Client: The target is thioredoxin from Alicyclobacillaceae: MEEIRTSDRYREAVQSGRVVVEFYATWCPDCRRIEPYLGEWEEKYRGQFTLIRVNRDEVPELAEELQILGIPTFLVYDQGREVKRLFSRDAKSKEQVEQFLDKAYA

The starting nanobody, numbered sequentially along its chain, is: QVQLVESGGALVQPGGSLRLSCAASGFTFSDLDYRWYRQAPGKEREWVAGIADDGSKTSYEDSVEGRFTISRDDARNTVYLQMNSLKPEDTAVYYCAASGKETSYPGRDYWGQGTQVTVSS

Predicted starting complex, target first:
Amino acid sequence: MEEIRTSDRYREAVQSGRVVVEFYATWCPDCRRIEPYLGEWEEKYRGQFTLIRVNRDEVPELAEELQILGIPTFLVYDQGREVKRLFSRDAKSKEQVEQFLDKAYA
Amino acid sequence: QVQLVESGGALVQPGGSLRLSCAASGFTFSDLDYRWYRQAPGKEREWVAGIADDGSKTSYEDSVEGRFTISRDDARNTVYLQMNSLKPEDTAVYYCAASGKETSYPGRDYWGQGTQVTVSS
Repeated sequence: MEEIRTSDRYREAVQSGRVVVEFYATWCPDCRRIEPYLGEWEEKYRGQFTLIRVNRDEVPELAEELQILGIPTFLVYDQGREVKRLFSRDAKSKEQVEQFLDKAYA
Repeated sequence: QVQLVESGGALVQPGGSLRLSCAASGFTFSDLDYRWYRQAPGKEREWVAGIADDGSKTSYEDSVEGRFTISRDDARNTVYLQMNSLKPEDTAVYYCAASGKETSYPGRDYWGQGTQVTVSS
């Protein structure tokens, strides 16, 4: 799973295909709750979309530009355009995130 | 105006206990995640513990797990850090921080001024 460390790389990574982005922070309790499942999700959704991560505290200007209002937040891109977003209040469990990912491009 | 004010820092002996408080004002207390950091002289500030906005999840840095407990009292607009079995390596300035959520104060972090904890044998 790619960790995005700059705004330029972010723009390149989401520009083509189907990409889902998790914004997170290492201190974040809800992020830590779901972190054990990220590898499982990367494998489960292989062939449907690419899953990538951004640490909000490492790229704060990008998080501000995209209005990442709470964490974790998932953004869904289709051919470089954000088409869906999962807000942090709805991303507190494995089941909540999986339900969103299952329908990300539906 | 948003403020976080820490208190309760003191000089304590190894093995002792101390409870830190973080009083929050100027925002809706229940809308934020809260966390504690500490910074020892000459070191980078490090995360210690965190508690989710709804209180449903707490987490701890490995070296403090089992000794420290973070909690929140929404009625008093206060976050606590109960520190037990204190060691000299716990000596630091302790900072409270709050992070916004989608419902208020979005995307912004707020920091207190810190309170000194000294554990001296």

What is the site like?

Consultant: The target offers exposed Trp27 and Pro29 beside helical Asp30, Arg32 and Arg33. Its surrounding loops add Arg56, Leu69 to Ile71, Ser88, Arg89 and Lys92. None of these binders has been made or tested, so structures and binding effects alike are predictions.

Client: What do G50L in CDR2 and S99W in CDR3 do?

Consultant: Computed binding goes down sharply from the start. Gly50 grazes the target's Pro29, and Ser99 rests against its Trp27. Both replacements are much bulkier and may not fit, but the design has no reliable pose to confirm that.

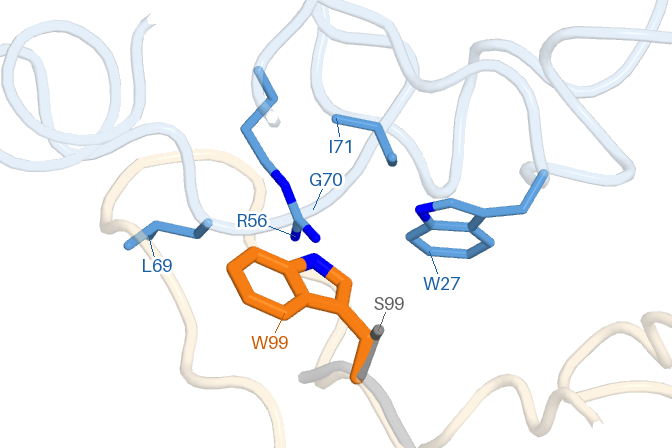
S99W is overlaid on the earlier pose near target Trp27 and Leu69, with the old side chain gray, the new one orange and the target blue. The close-ups each come from a single predicted structure, whose polar contacts are dashed; the text counts only contacts that most of the models share.

Client: How about R35F in CDR1 with T103S in CDR3?

Consultant: That design is predicted to bind far worse than the start. Arg35 lies against target Trp27, while Thr103 only brushes target Arg89. Phenylalanine removes a positive charge near target Arg56, but its rigid ring may fit poorly where a flexible chain sits. The new contacts are uncertain.

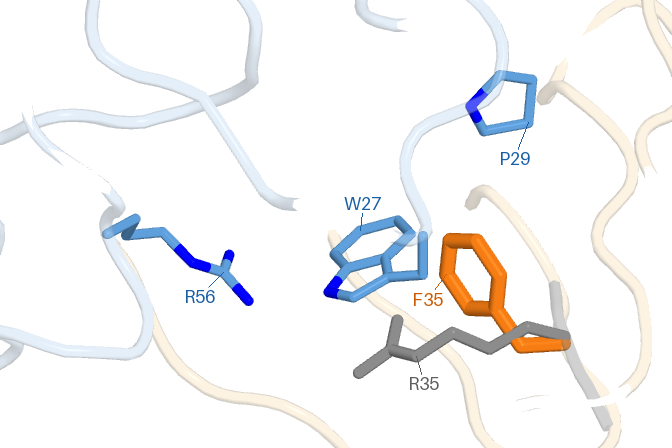
R35F is overlaid on the earlier pose beside target Trp27, Pro29 and Arg56.

Client: And K57Y in CDR2 with D109R in CDR3?

Consultant: The pair is expected to hurt greatly. Lys57 leans on target Pro29 and Arg33, and Asp109 forms a salt bridge with target Arg56. No dependable pose emerges. Reversing the charge beside Arg56 is a plausible cause, although the mutations are not separated.

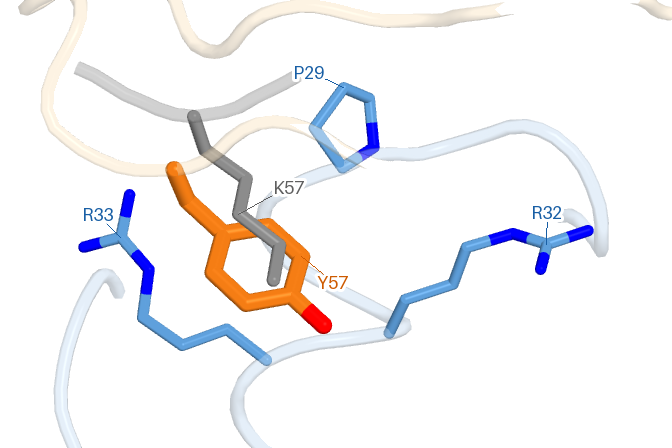
K57Y is shown with target Pro29, Arg32 and Arg33.

Client: What about G100A alone, in CDR3?

Consultant: It is far inferior by the score. Gly100 just skims target Leu69 and Gly70, and the alanine design cannot be placed confidently. Those light contacts explain little; perhaps the loop needs a backbone shape that glycine adopts most easily.

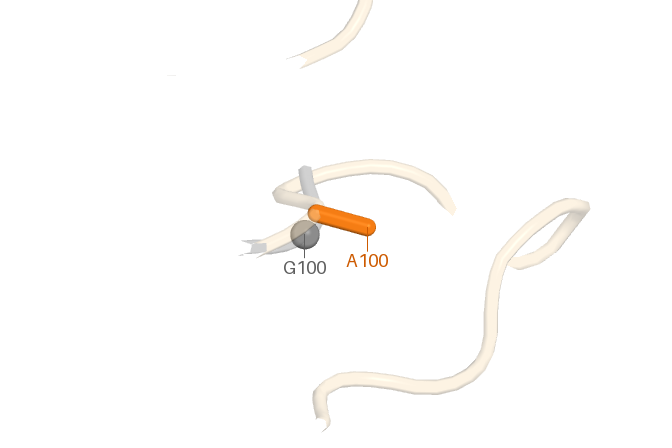
G100A is overlaid on the earlier pose, with no target residue close enough to draw.

Client: What happens with Y34M in CDR1 and A52N in CDR2?

Consultant: Computed binding goes up, and this becomes the working design. Ala52 touches only target Pro29, whereas Asn52 also meets target Asp30 and hydrogen-bonds to it, as suits an amide facing a carboxylate. Position 34 has no steady contact before or after, though it could still contribute. Elsewhere, the binder's Ser59 gains contacts with target Trp27 and Pro29, while its Glu102 loses packing against target Leu69, Phe87 and Ser88.

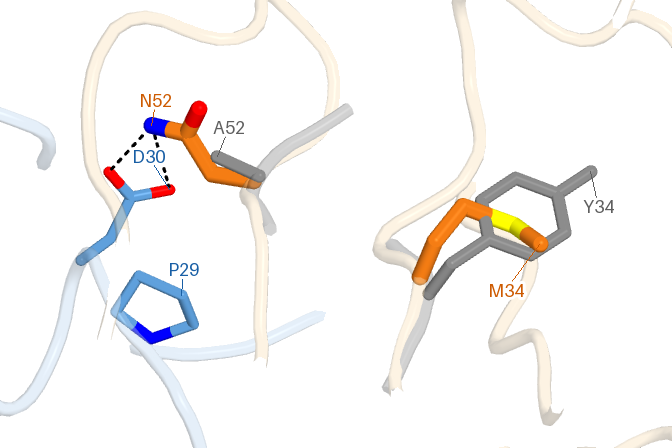
A52N and Y34M are shown with target Pro29 and Asp30.

Client: From there, what do G50R and D109E do?

Consultant: They are expected to reduce affinity greatly, and leave no trustworthy pose. Glutamate keeps the charge that pairs with target Arg56 but lengthens its reach. Arginine puts a long chain where glycine lies near target Pro29, so crowding is again a possibility.

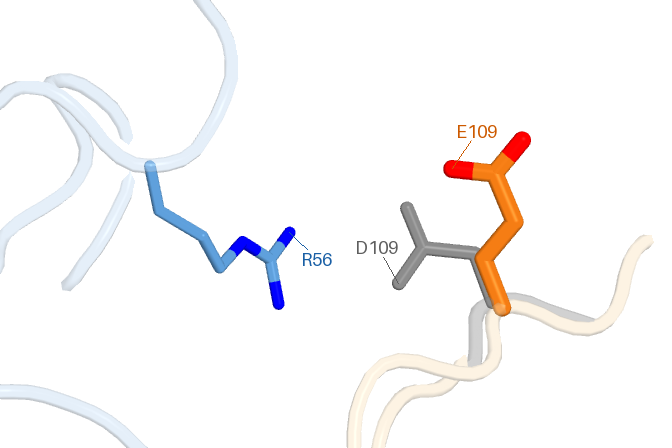
D109E is overlaid on the earlier pose beside target Arg56.

Client: And S59G, in CDR2?

Consultant: It is predicted to bind much worse than the working design. Ser59 hydrogen-bonds to the backbone of target Trp27 and sits against target Pro29. The new pose is unclear, but glycine has no side chain for either job and may loosen the strand.

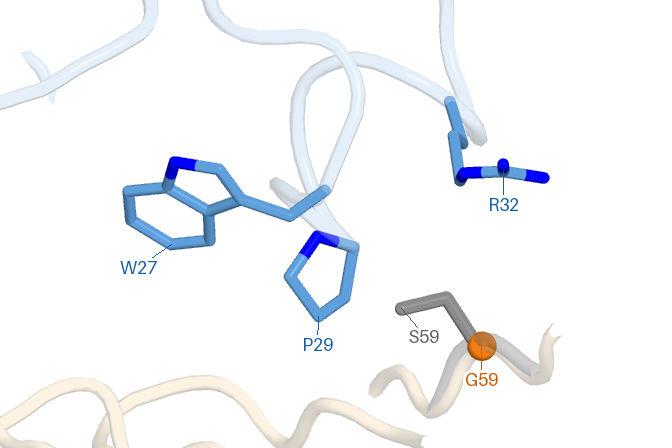
S59G is overlaid on the earlier pose near target Trp27, Pro29 and Arg32.

Client: How does D53E in CDR2 fare with G100F?

Consultant: Computed binding falls steeply. Asp53 forms a salt bridge with target Lys92, and Gly100 lightly touches target Leu69. A longer acid might misalign the bridge, or the ring might distort CDR3; without a reliable pose, both remain inferences.

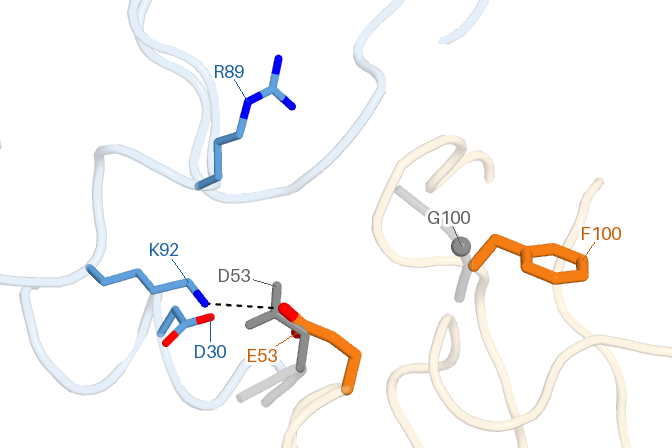
D53E and G100F are shown with target Asp30, Arg89 and Lys92.

Client: What about R35M with N52M?

Consultant: This design is far inferior by the score, and its placement is uncertain. Methionine cannot reproduce Asn52's hydrogen bond to target Asp30, and it may not match Arg35's fit against target Trp27.

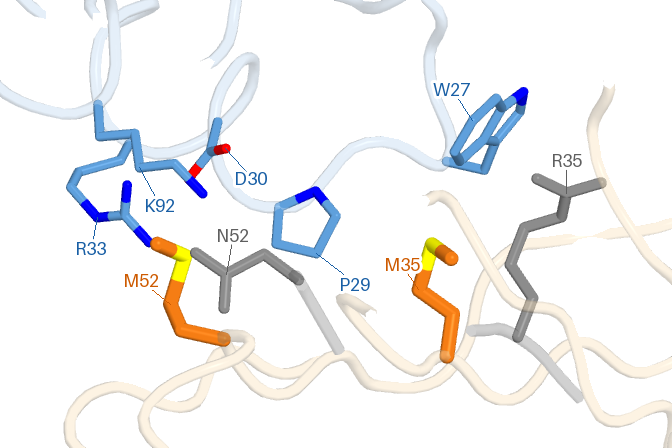
N52M and R35M are shown with target Trp27, Pro29 and Asp30.

Client: And I51Q with N52Q, both in CDR2?

Consultant: They are expected to hurt. Ile51 scarcely reaches target Pro29 and may mainly support the nanobody's fold. Glutamine keeps Asn52's amide, but an extra carbon could misplace it against target Asp30. The new geometry is too uncertain to tell.

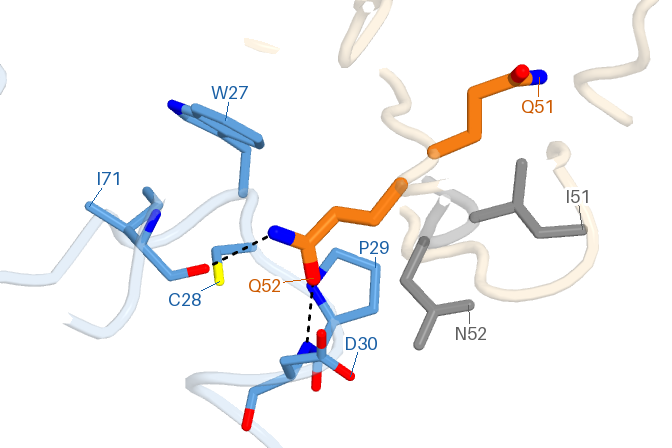
N52Q and I51Q are shown with target Trp27, Pro29 and Asp30.

Client: What comes of D53S with G100R?

Consultant: Predicted binding is much worse, with no convincing pose. Serine removes a negative charge near target Asp30 but gives up the salt bridge to target Lys92. Replacing Gly100, near target Leu69, could also account for the loss by itself.

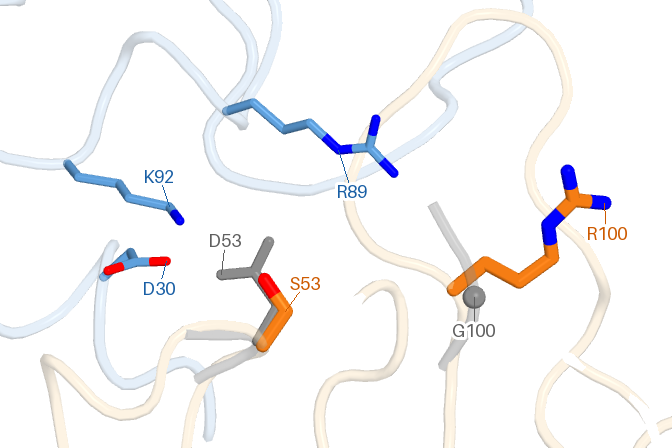
D53S and G100R are overlaid on the earlier pose near target Asp30, Arg89 and Lys92.

Client: How about D31I in CDR1 with K101G in CDR3?

Consultant: A large reduction in affinity is expected. In the working design, Asp31 forms a salt bridge with target Arg89, and Lys101 brushes target Asp30, Leu69, Ile71 and Ser88. The mutations remove two charges that plausibly complement the site, and the resulting contacts are unresolved.

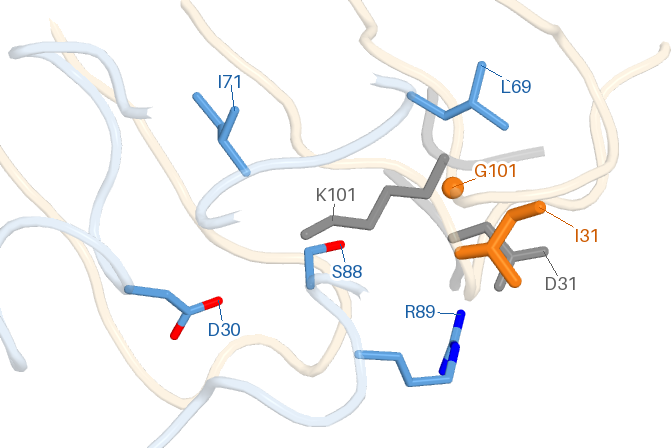
K101G and D31I are shown with target Asp30, Ser88 and Arg89.

Client: What do D31E and S59I do?

Consultant: They are expected to help greatly, and both enter the working design. Ile59 trades serine's hydrogen bond for packing across target Trp27, Pro29 and Arg32, whose rings and carbon chain suit a branched hydrophobic residue. Glu31 loses the bridge to target Arg89 and has no steady contact, and the binder's Asp33 comes off target Trp27.

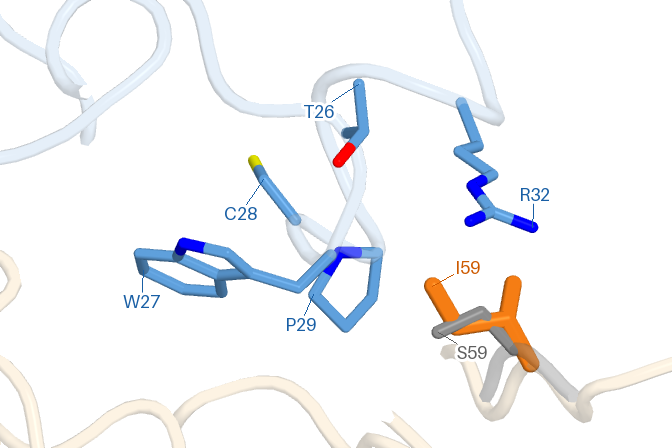
S59I is shown with target Trp27, Pro29 and Arg32.

Client: And I59S, keeping Glu31?

Consultant: Computed binding goes down a long way, so Ile59 stays. Serine recovers its hydrogen bond to the target's Trp27 backbone and touches its Pro29 and Arg32, while binder Asp33 returns to Trp27. This reversal isolates position 59, and suggests that hydrophobic coverage is worth more here than that hydrogen bond.

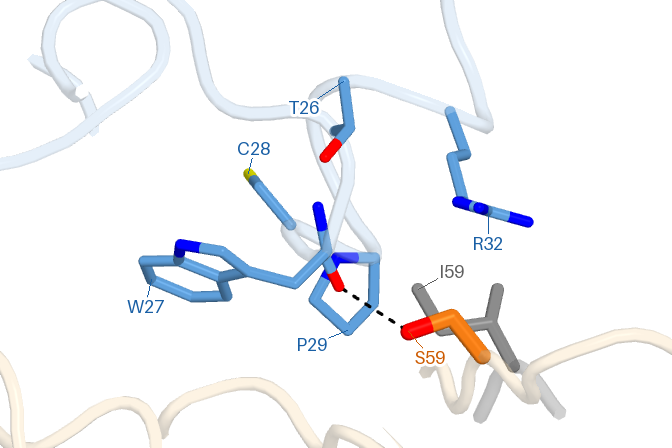
I59S is shown with target Trp27, Pro29 and Arg32.

Client: What about G50E by itself?

Consultant: It is far inferior by the score and lacks a dependable pose. Gly50 only grazes target Pro29, yet every replacement tried accompanies a large predicted loss, this time with no second mutation. There is probably too little room for a sizeable side chain.

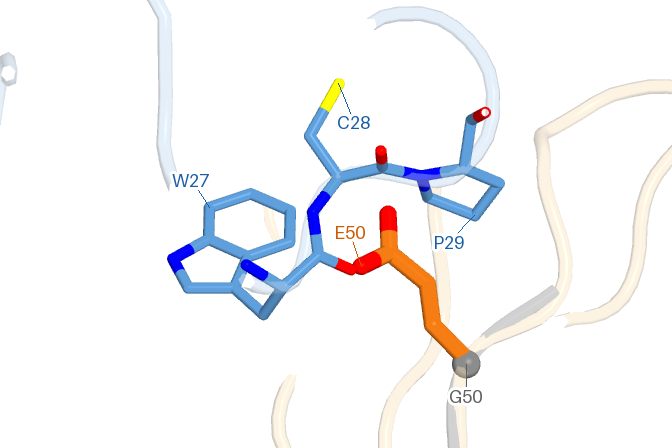
G50E is overlaid on the earlier pose near target Trp27, Cys28 and Pro29.

Client: How do N52D and K101A fare?

Consultant: That design is predicted to bind far worse, and cannot be positioned reliably. Asp52 would face target Asp30 with a like charge instead of a hydrogen-bond donor. In the working design, Lys101 forms a salt bridge with that same Asp30, hydrogen-bonds to the target's Ile71 backbone and lies against its Ser88. Alanine lacks both the charge and the reach.

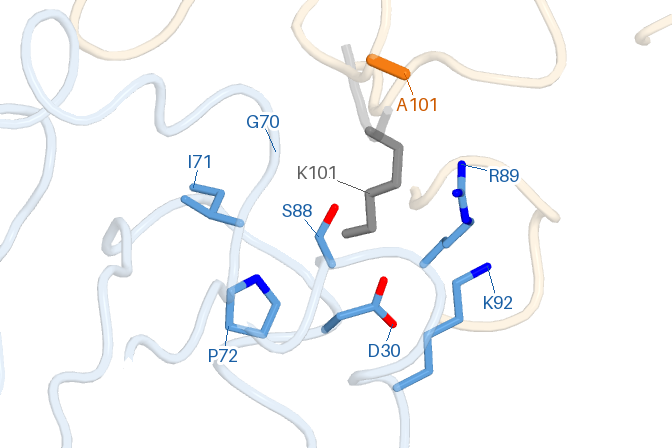
K101A is overlaid on the earlier pose near target Asp30, Ile71 and Ser88.

Client: And E102Y with P106H, both in CDR3?

Consultant: They are expected to reduce affinity substantially. Tyr102 still rests on target Arg89 but loses glutamate's salt bridge, and binder Lys101 stops packing against target Ser88. Position 106 skims target Leu69 either way. The lost charge pair is a likely cause, though removing proline may also loosen the loop.

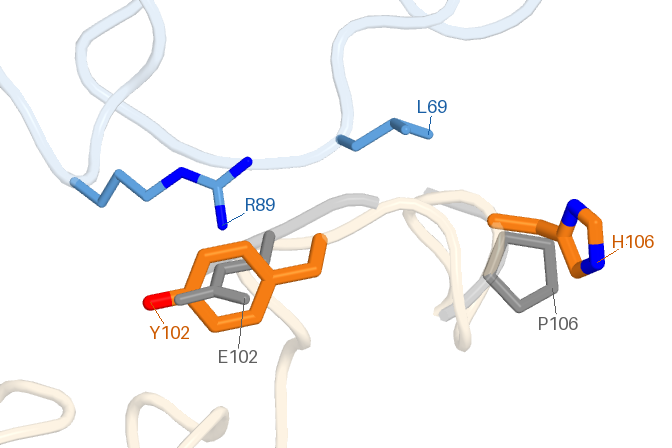
E102Y and P106H are shown with target Leu69 and Arg89.

Client: What does K57F do?

Consultant: It is expected to enhance affinity and joins the working design. Phe57 keeps lysine's contacts with target Pro29 and Arg33 and adds target Arg32, although binder Lys101 now sits near the like-charged target Lys92. A neutral ring probably suits those arginines better than another positive charge. That casts suspicion on D109R in the earlier K57Y design, though tyrosine is never assessed alone.

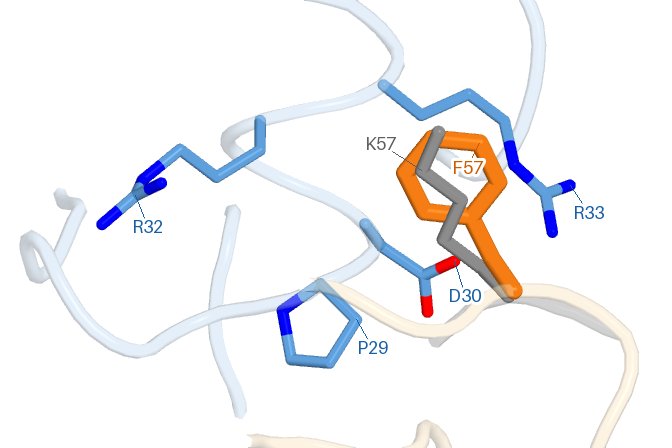
K57F is shown with target Pro29, Arg32 and Arg33.

Client: Which design is best overall?

Consultant: The one carrying D31E, Y34M, A52N, K57F and S59I. It is predicted to bind far better than the start, with a confidently modelled interface. Its sequence is: QVQLVESGGALVQPGGSLRLSCAASGFTFSELDMRWYRQAPGKEREWVAGINDDGSFTIYEDSVEGRFTISRDDARNTVYLQMNSLKPEDTAVYYCAASGKETSYPGRDYWGQGTQVTVSS

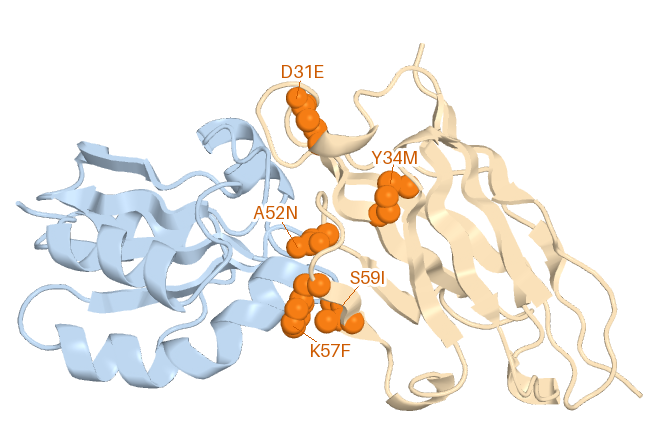
The final complex has the target in pale blue and the binder in pale orange, with side chains that differ from the start as orange spheres.

Client: So what does this target want from a binder?

Consultant: The predictions favor hydrophobic cover around the target's Pro29 and Arg32, from a branched residue at binder position 59 and an aromatic ring at 57. They also favor a short amide at 52 facing target Asp30, while the binder's Arg35, Trp47 and Ser99 surround target Trp27.

Around that patch, the favored design pairs binder Asp53 with target Lys92, Lys101 with target Asp30, Glu102 with target Arg89, and Asp109 with target Arg56. Support for these pairs, and for Asn52, comes from double mutations and is less direct. The predictions argue against removing or reversing those charges, shrinking position 59, or replacing the binder's Gly50 or Gly100.